The target was a cupin domain-containing protein from Eubacteriales, with the sequence: MNYIYGKDLTSALDSEYRVYLCGNLKKPQDLKYIHDEKNEMGISHYRKFTADIPHLHTQALEYNYLISGSSKILILDTGEEFVFEEGSIFVIPPMTKYASKHLADTKILFFKSPGGNDKQLIEVDDKVSKWLSAW

The starting binder was a nanobody (VHH) of 120 residues, with the sequence: QVQLVESGGGMVQPGGSLRLSCAASGFDNSDMFNSWVRRAPGKGPEWVSVIVPHGISTSYADSVEGRFTISRDNAKNTLYLQMNSLKPEDTALYYCARSVLPYSGVKGYWGQGTQVTVSS

The predicted pose of the binder on its target:
Amino acid sequence: MNYIYGKDLTSALDSEYRVYLCGNLKKPQDLKYIHDEKNEMGISHYRKFTADIPHLHTQALEYNYLISGSSKILILDTGEEFVFEEGSIFVIPPMTKYASKHLADTKILFFKSPGGNDKQLIEVDDKVSKWLSAW
Amino acid sequence: QVQLVESGGGMVQPGGSLRLSCAASGFDNSDMFNSWVRRAPGKGPEWVSVIVPHGISTSYADSVEGRFTISRDNAKNTLYLQMNSLKPEDTALYYCARSVLPYSGVKGYWGQGTQVTVSS
């Protein structure tokens, strides 16, 4: 049986904005995680407004469940913008170029299958860079 | 005039540390992605790291991950690269840029760069 107690997870998130729950990490993490060669799961807690670097995943399906707060997702190829709030779930298919930003106090459970590093960074123009600089 | 000016380079022994700075002037850099790129002798440019306009998201080349830390101070309009556990292969001219992926085609802001030399 493999497990993580909630108090240990809460403690780890007090000092880290991202904590992995399962996967096969290259880098050590103080909180012991469940080793999984196929999948990756973690929690991100954005205490302040945060933009992520525009990217795509070449192979992974990325599931995101908004535990609290709000996120905006911009699909770069289509210009579609989505706003997700607490309790929302969304799935980003592979080869989807997107940008994302999160309000302060946003917490997300993410699940990626397959796990591992298949992230490809995407160059963006000034319009997208400005979109990312504020909510 | 829009400028990015790198500083903080120098000579250091293997295992040592340096902190590079990149001062932006003539524009508000806080809305821009910032990157570090390096050019070793006889080699083309190598992307090192990127940081988002605001917030905490960063990315690093595999060769420097765990040793280098990119950060920014938007109040000072300044980008930083903390380099720890330096190796001889980190010897290069280091440049900052205003983009996610500044390849050889980033024309506007390859300033003079700042030289880092890691040798015994």

The site comprised a target loop from Lys48 to Pro54, a strand and loop from Leu121 to Val124, and a helical stretch from Asp126 to Ser133. In the starting nanobody, CDR2 lay along the first loop, Val100 and Leu101 of CDR3 met the second segment, and Asp31 of CDR1 hydrogen-bonded to the helix. Binder Phe33 bridged all three, touching target Ile53, Pro54, Val124, Ser129 and Leu132. Numbering is sequential along each chain and follows no antibody scheme.

All structures and outcomes were computed rather than measured, with the effect of each change inferred from a prediction of the complex. Each variant was built from, and compared with, the best nanobody so far, termed the parent sequence.

The first variant changed methionine 32 to valine and serine 57 to glutamate, and it underperformed in silico. Ser57 had hydrogen-bonded to target Asp52 and the backbone of Ala51. Glu57 instead formed a hydrogen bond with target Tyr17 and a salt bridge with Arg18, but brought its negative charge close to Asp52. Repulsion and the lost bonds may have outweighed these gains, although Val32 also gave up a faint contact with the helix.

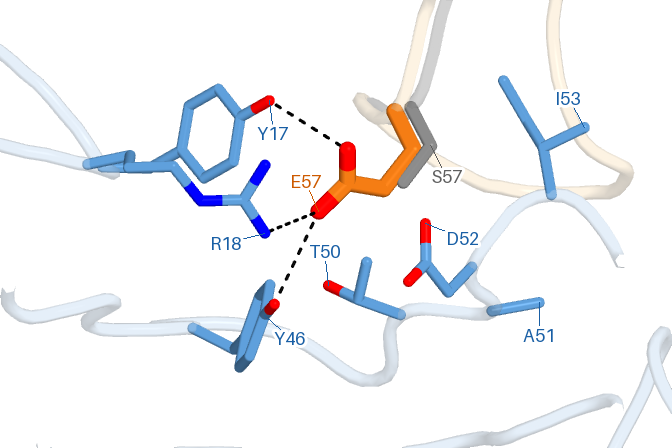
Serine 57 to glutamate, with the old side chain in gray, the new one in orange and target residues, including Tyr17, Arg18 and Asp52, in blue. Throughout, dashed lines are the polar contacts of just the one model drawn; the discussion ignores those that don't recur across predictions.

Mutating glycine 55 to tyrosine, threonine 58 to arginine and leucine 101 to arginine had a strongly negative predicted effect. The nanobody could not be placed reliably, so its new contacts were unknown. Of the replaced residues, only Leu101 had been substantially engaged, lying against target Leu121, Ile122 and Glu123, but its share of the loss could not be isolated.

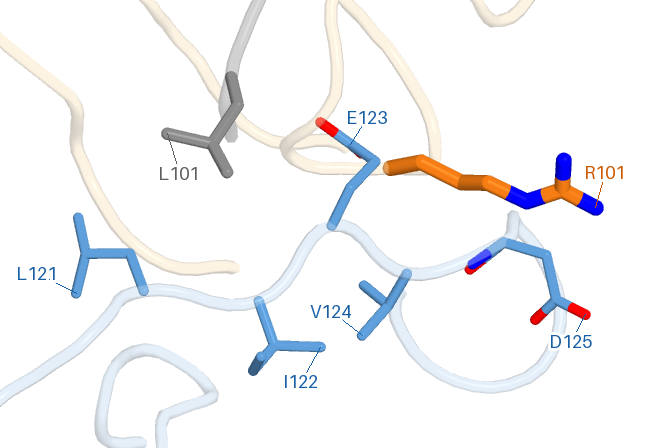
Leucine 101 to arginine beside target Leu121 to Asp125, with the variant laid onto the parent's pose.

With histidine 54 to asparagine, isoleucine 56 to asparagine and serine 99 to glycine, the nanobody outperformed the parent sequence in silico and replaced it. Ile56 had rested on target Tyr17, whereas Asn56 hydrogen-bonded to the backbone of Phe49 and touched Thr50, a natural role for a short amide beside a loop. Position 54 left target Ser133 to graze Phe49, and position 99 stayed peripheral. Binder Arg98 also gained a salt bridge with target Asp126, so the benefit had several possible sources.

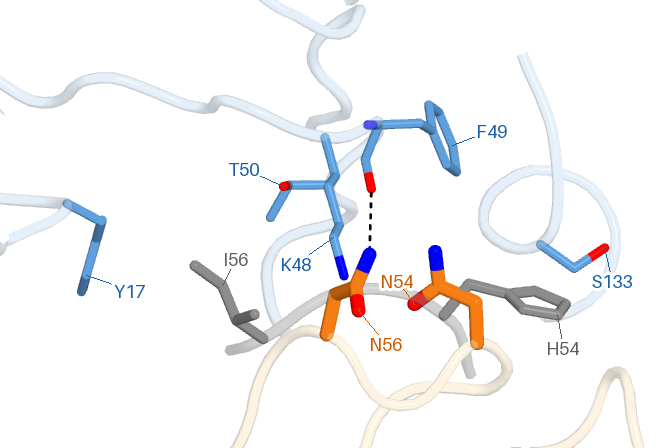
Histidine 54 and isoleucine 56 to asparagine, with target Tyr17, Phe49, Thr50 and Ser133.

The pairing of valine 100 to leucine with leucine 101 to alanine was computed to be highly unfavorable. Between them, the original residues had covered target Leu121 to Glu123, and each had made a backbone hydrogen bond to Glu123. No dependable complex emerged, suggesting that nonpolar character alone was insufficient here and that shape also mattered.

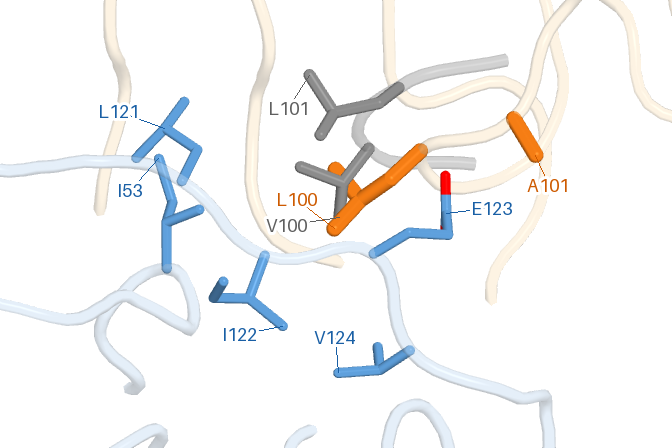
Valine 100 to leucine and leucine 101 to alanine, superimposed on the parent's pose near target Ile53 and Leu121 to Val124.

For asparagine 34 to methionine with proline 102 to glycine, the predicted effect was positive, and both mutations were carried forward. Position 34 had no stable contact with the target before or after, and position 102 only brushed Glu123. Packing against target Ile122 merely passed from binder Leu101 to Val100. The contacts did not explain the gain, though glycine may have let CDR3 settle differently.

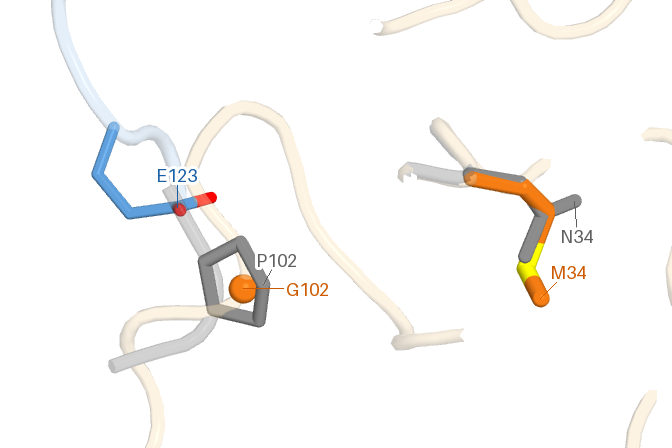
Proline 102 to glycine and asparagine 34 to methionine, with target Glu123.

A variant carrying serine 59 to threonine and tyrosine 103 to aspartate underperformed in silico by a wide margin, with no reliable binding geometry. Ser59 had been marginal to the interface, while Tyr103 had leaned on target Glu123. An aspartate there could have set two carboxylates side by side, although the mutations were not tested separately.

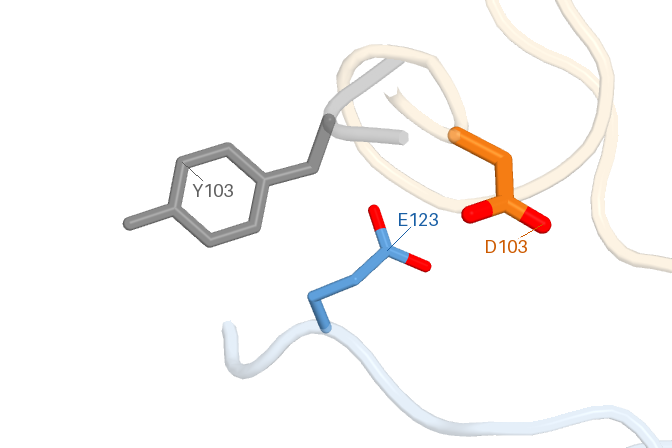
Tyrosine 103 to aspartate beside target Glu123, overlaid on the parent's pose.

Changing asparagine 29 to phenylalanine and valine 52 to serine was computed to be highly favorable, and this variant became the parent sequence. Neither residue at position 29 steadily touched the target. Val52 had packed against target Ile53, whereas the smaller Ser52 only skimmed Ala51 and Ile53. Binder Ser57 now reached target Ile53 and binder Met32 reached Ser129, while Phe33 lost target Val124. The binder's loops may have seated better, but these modest shifts did not account for so large a gain.

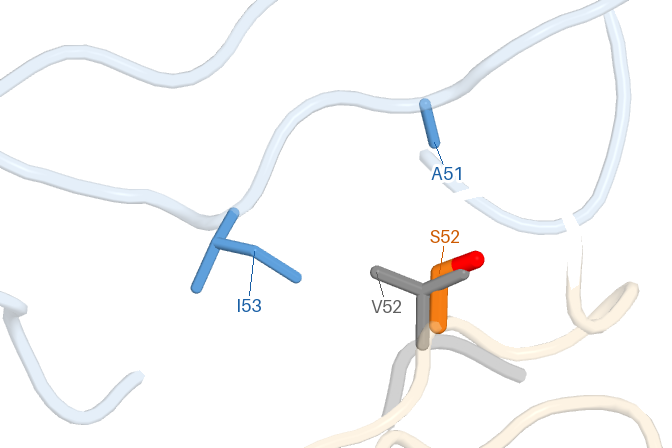
Valine 52 to serine, with target Ala51 and Ile53.

Methionine 32 to tyrosine, together with leucine 101 to serine, had a negative predicted effect. Ser101 kept the backbone hydrogen bond to target Glu123 and added one from its side chain, but lost the leucine's packing on Leu121 and Glu123. Tyr32 retained target Asp126 but not Ser129, and binder Asp31 and Phe33 also shed contacts with the helix. The new polar bond apparently did not compensate for looser packing in both regions.

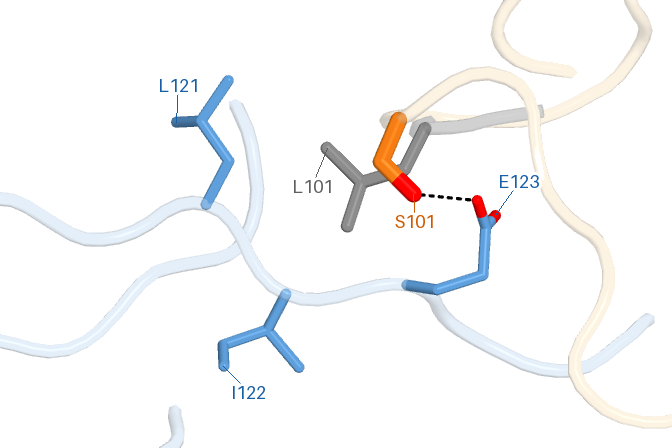
Leucine 101 to serine, with target Leu121, Ile122 and Glu123.

When valine 100 was mutated to glycine and leucine 101 to serine, the variant severely underperformed in silico. The side chains that had covered target Leu121 to Glu123 were gone, and the nanobody's position became uncertain. Because Ser101 had still allowed a defined complex in the preceding variant, the comparison pointed to Val100 as an important anchor.

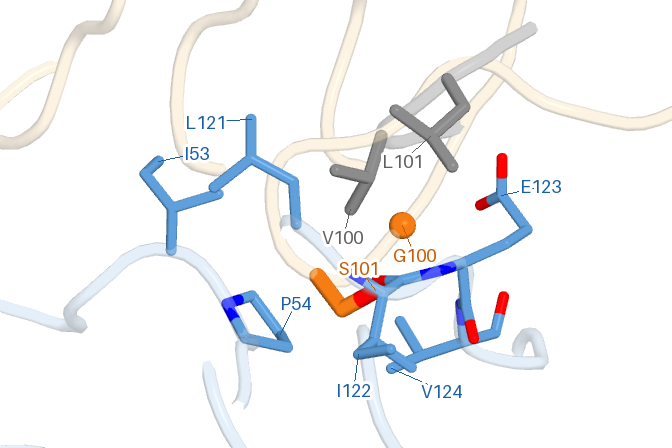
Valine 100 to glycine and leucine 101 to serine, laid onto the parent's pose near target Ile53, Pro54 and Leu121 to Val124.

The combination of serine 52 to asparagine and tyrosine 103 to phenylalanine was computed to be roughly neutral, and the parent sequence was retained. Asn52 gained a hydrogen bond to the backbone of target Ala51, and binder Asn56 gained one to Thr50, but Ser57 no longer packed against target Ile53. Phe103, like the tyrosine, scarcely met target Glu123. Additional hydrogen bonds thus brought no evident advantage.

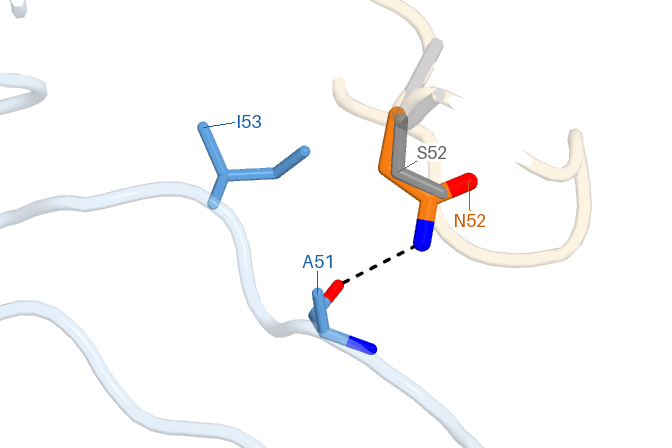
Serine 52 to asparagine beside target Ala51 and Ile53.

The predicted effect of serine 52 to phenylalanine with serine 57 to valine was strongly negative. Phe52 packed broadly against target Ala51, Asp52, Ile53 and Leu132, while Val57 kept Ile53 but lacked the hydroxyl that had bonded to Ala51. Binder Asp31 lost its hydrogen bonds to target Ser129 and Ser133, and Met32 slipped off Ser129. The bulky ring may have gained its contacts by displacing CDR1 from the helix.

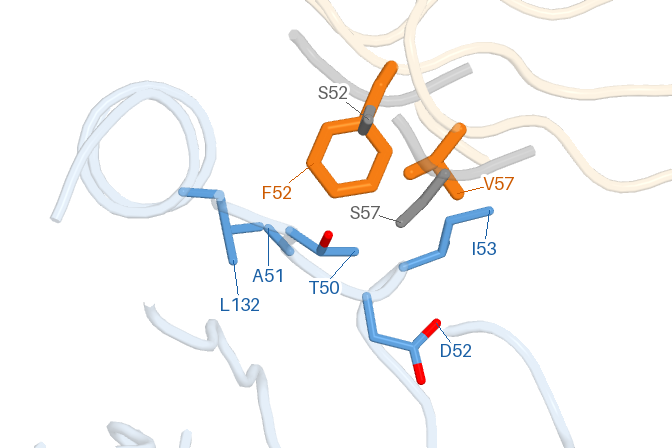
Serine 52 to phenylalanine and serine 57 to valine, with target Thr50 to Ile53 and Leu132.

Introducing serine 57 to tryptophan and leucine 101 to glutamate was computed to be very unfavorable, and it left no trustworthy model of the complex. Judging from the parent sequence, tryptophan would have removed the bond to target Ala51, and glutamate would have put a negative charge where leucine had lain against target Leu121 and Glu123. Either could have been damaging.

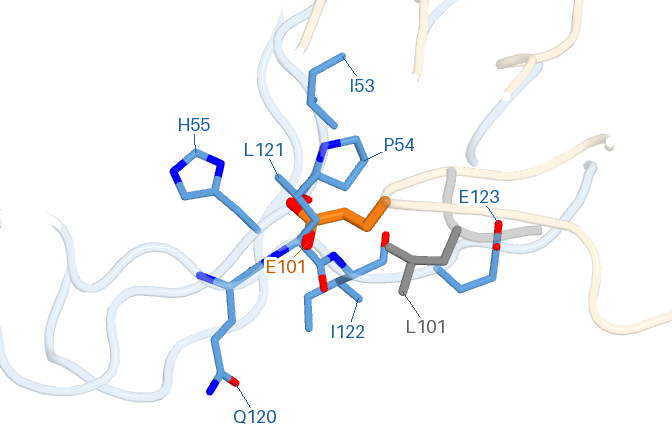
Leucine 101 to glutamate, superimposed on the parent's pose near target Ile53 to His55 and Gln120 to Glu123.

The variant with serine 30 to glycine and arginine 98 to leucine underperformed in silico. Position 30 remained in glancing contact with target Ser133, on which binder Asp31 gained packing. Leu98, however, had no lasting target contact, whereas Arg98 had formed a salt bridge with Asp126. Loss of this charge pair was the likelier cause.

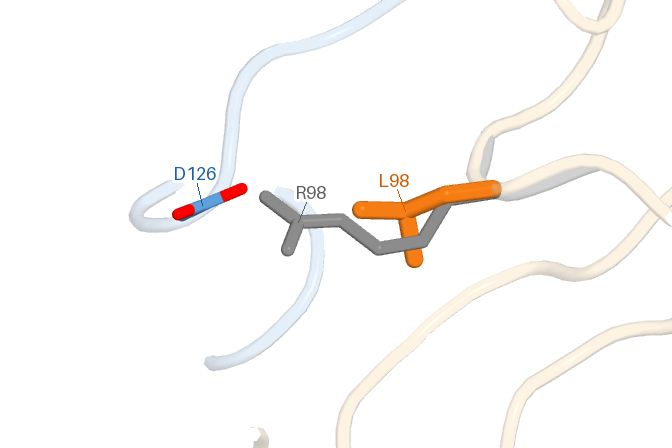
Arginine 98 to leucine, with target Asp126.

Mutating asparagine 56 to methionine and leucine 101 to phenylalanine made little predicted difference, and neither change was kept. Met56 exchanged the hydrogen bond to target Phe49 for packing on Lys48 and retained Thr50. Phe101 preserved the leucine's contacts and added target Ile122, while binder Val100 shifted from Leu121 and Ile122 to Ile53. Position 101 therefore appeared to tolerate another large hydrophobic residue.

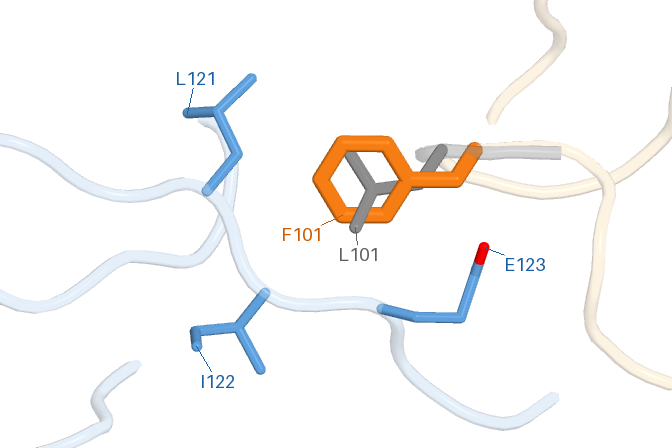
Leucine 101 to phenylalanine beside target Leu121, Ile122 and Glu123.

Together, aspartate 31 to glutamine, serine 57 to isoleucine and leucine 101 to arginine were computed to be unfavorable. Gln31 touched target Ser133 but lost the aspartate's hydrogen bonds to the helix and its contact with Lys130. Ile57 lay against target Tyr17, Thr50 and Ile53 without bonding to Ala51. Arg101 kept target Leu121 and the backbone bond to Glu123, so arginine here did not by itself preclude a defined complex. The lost hydrogen bonds may have mattered more than the added packing.

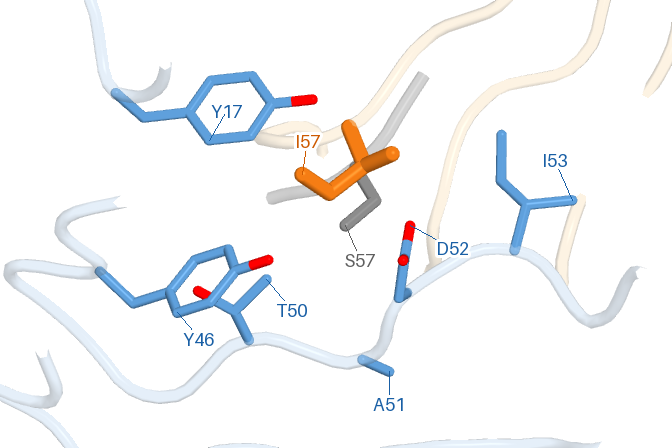
Serine 57 to isoleucine, with target Tyr17, Tyr46 and Thr50 to Ile53.

For methionine 32 to tyrosine with asparagine 56 to aspartate, the predicted effect was negative. Asp56 stayed on target Thr50 but lost the bond to the Phe49 backbone, which Met56 had also lacked without a net penalty. As in the earlier Tyr32 variant, binder residues 32 and 33 lost their packing on target Ser129, and Asp31 left Lys130. This recurrence implicated the tyrosine without isolating it.

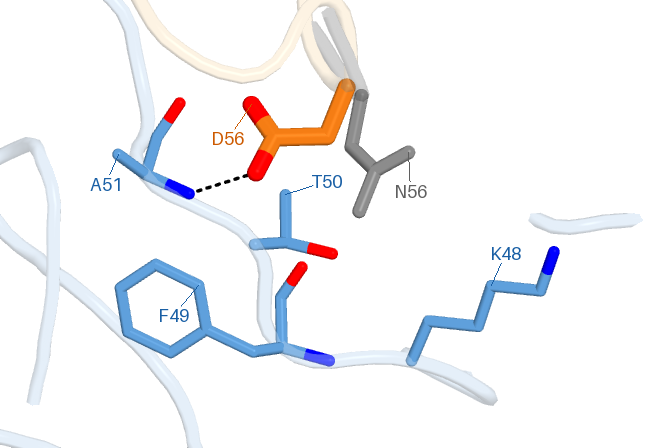
Asparagine 56 to aspartate, with target Lys48 to Ala51.

With valine 50 to tryptophan and valine 100 to alanine, the nanobody greatly underperformed in silico and could not be positioned with confidence. Val50 had rested on target Ile53, and Val100 on Leu121 to Glu123. Tryptophan plausibly overfilled the former contact while alanine underfilled the latter.

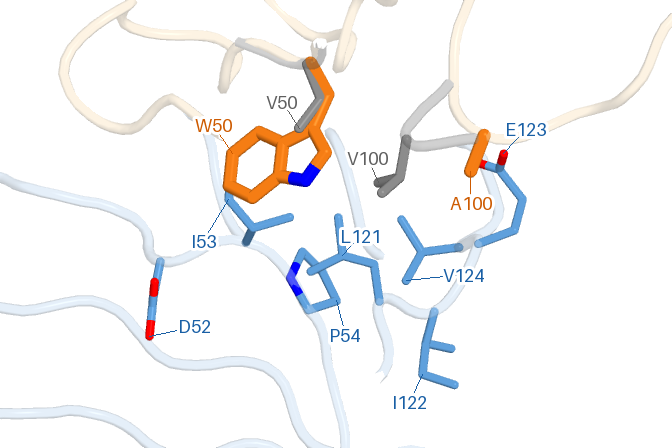
Valine 100 to alanine and valine 50 to tryptophan, overlaid on the parent's pose near target Asp52 to Pro54 and Leu121 to Val124.

The best design overall carried Phe29, Met34, Ser52, Asn54, Asn56, Gly99 and Gly102. It far outperformed the starting nanobody in silico, and its interface was predicted with confidence. Its sequence was: QVQLVESGGGMVQPGGSLRLSCAASGFDFSDMFMSWVRRAPGKGPEWVSVISPNGNSTSYADSVEGRFTISRDNAKNTLYLQMNSLKPEDTALYYCARGVLGYSGVKGYWGQGTQVTVSS

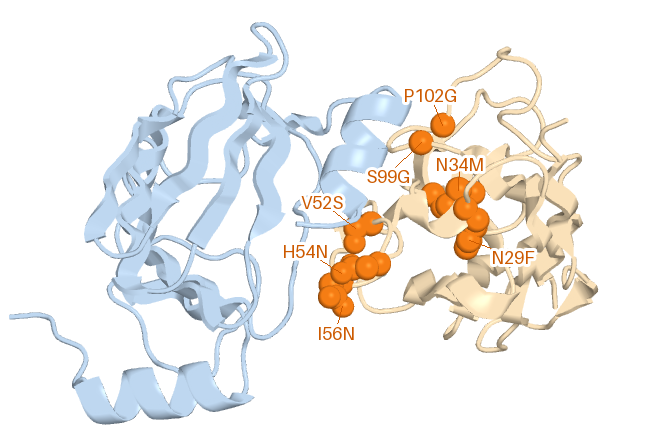
The final complex, with the target in pale blue, the binder in pale orange and side chains that differ from the start as orange spheres.

The predictions favored a binder with a closely fitted hydrophobic center. Binder Phe33 and Val50 covered target Ile53, while binder Trp47, Val100 and Leu101 gathered around target Leu121, and the CDR3 backbone hydrogen-bonded to Glu123. Valine appeared best suited to position 100, and leucine or phenylalanine to position 101. Phe33 and Trp47 were never varied, nor was Glu65, which paired with target Lys27, so their importance rested on contacts alone.

Around this center, the predictions favored small polar residues in CDR2: serine or asparagine at 52, Ser57 bonded to the backbone of target Ala51, and asparagines at 54 and 56 bonded to that of Phe49, although methionine seemed acceptable at 56. Against the target helix they favored binder Asp31 for hydrogen bonding, Met32 for packing and Arg98 opposite Asp126. With the caveat that mutations were always made in combination, the changes to avoid were acidic residues near target Asp52 or Glu123, large aromatics at binder positions 32, 50 and 52, larger replacements for Ser57, and shortened side chains at 100 and 101.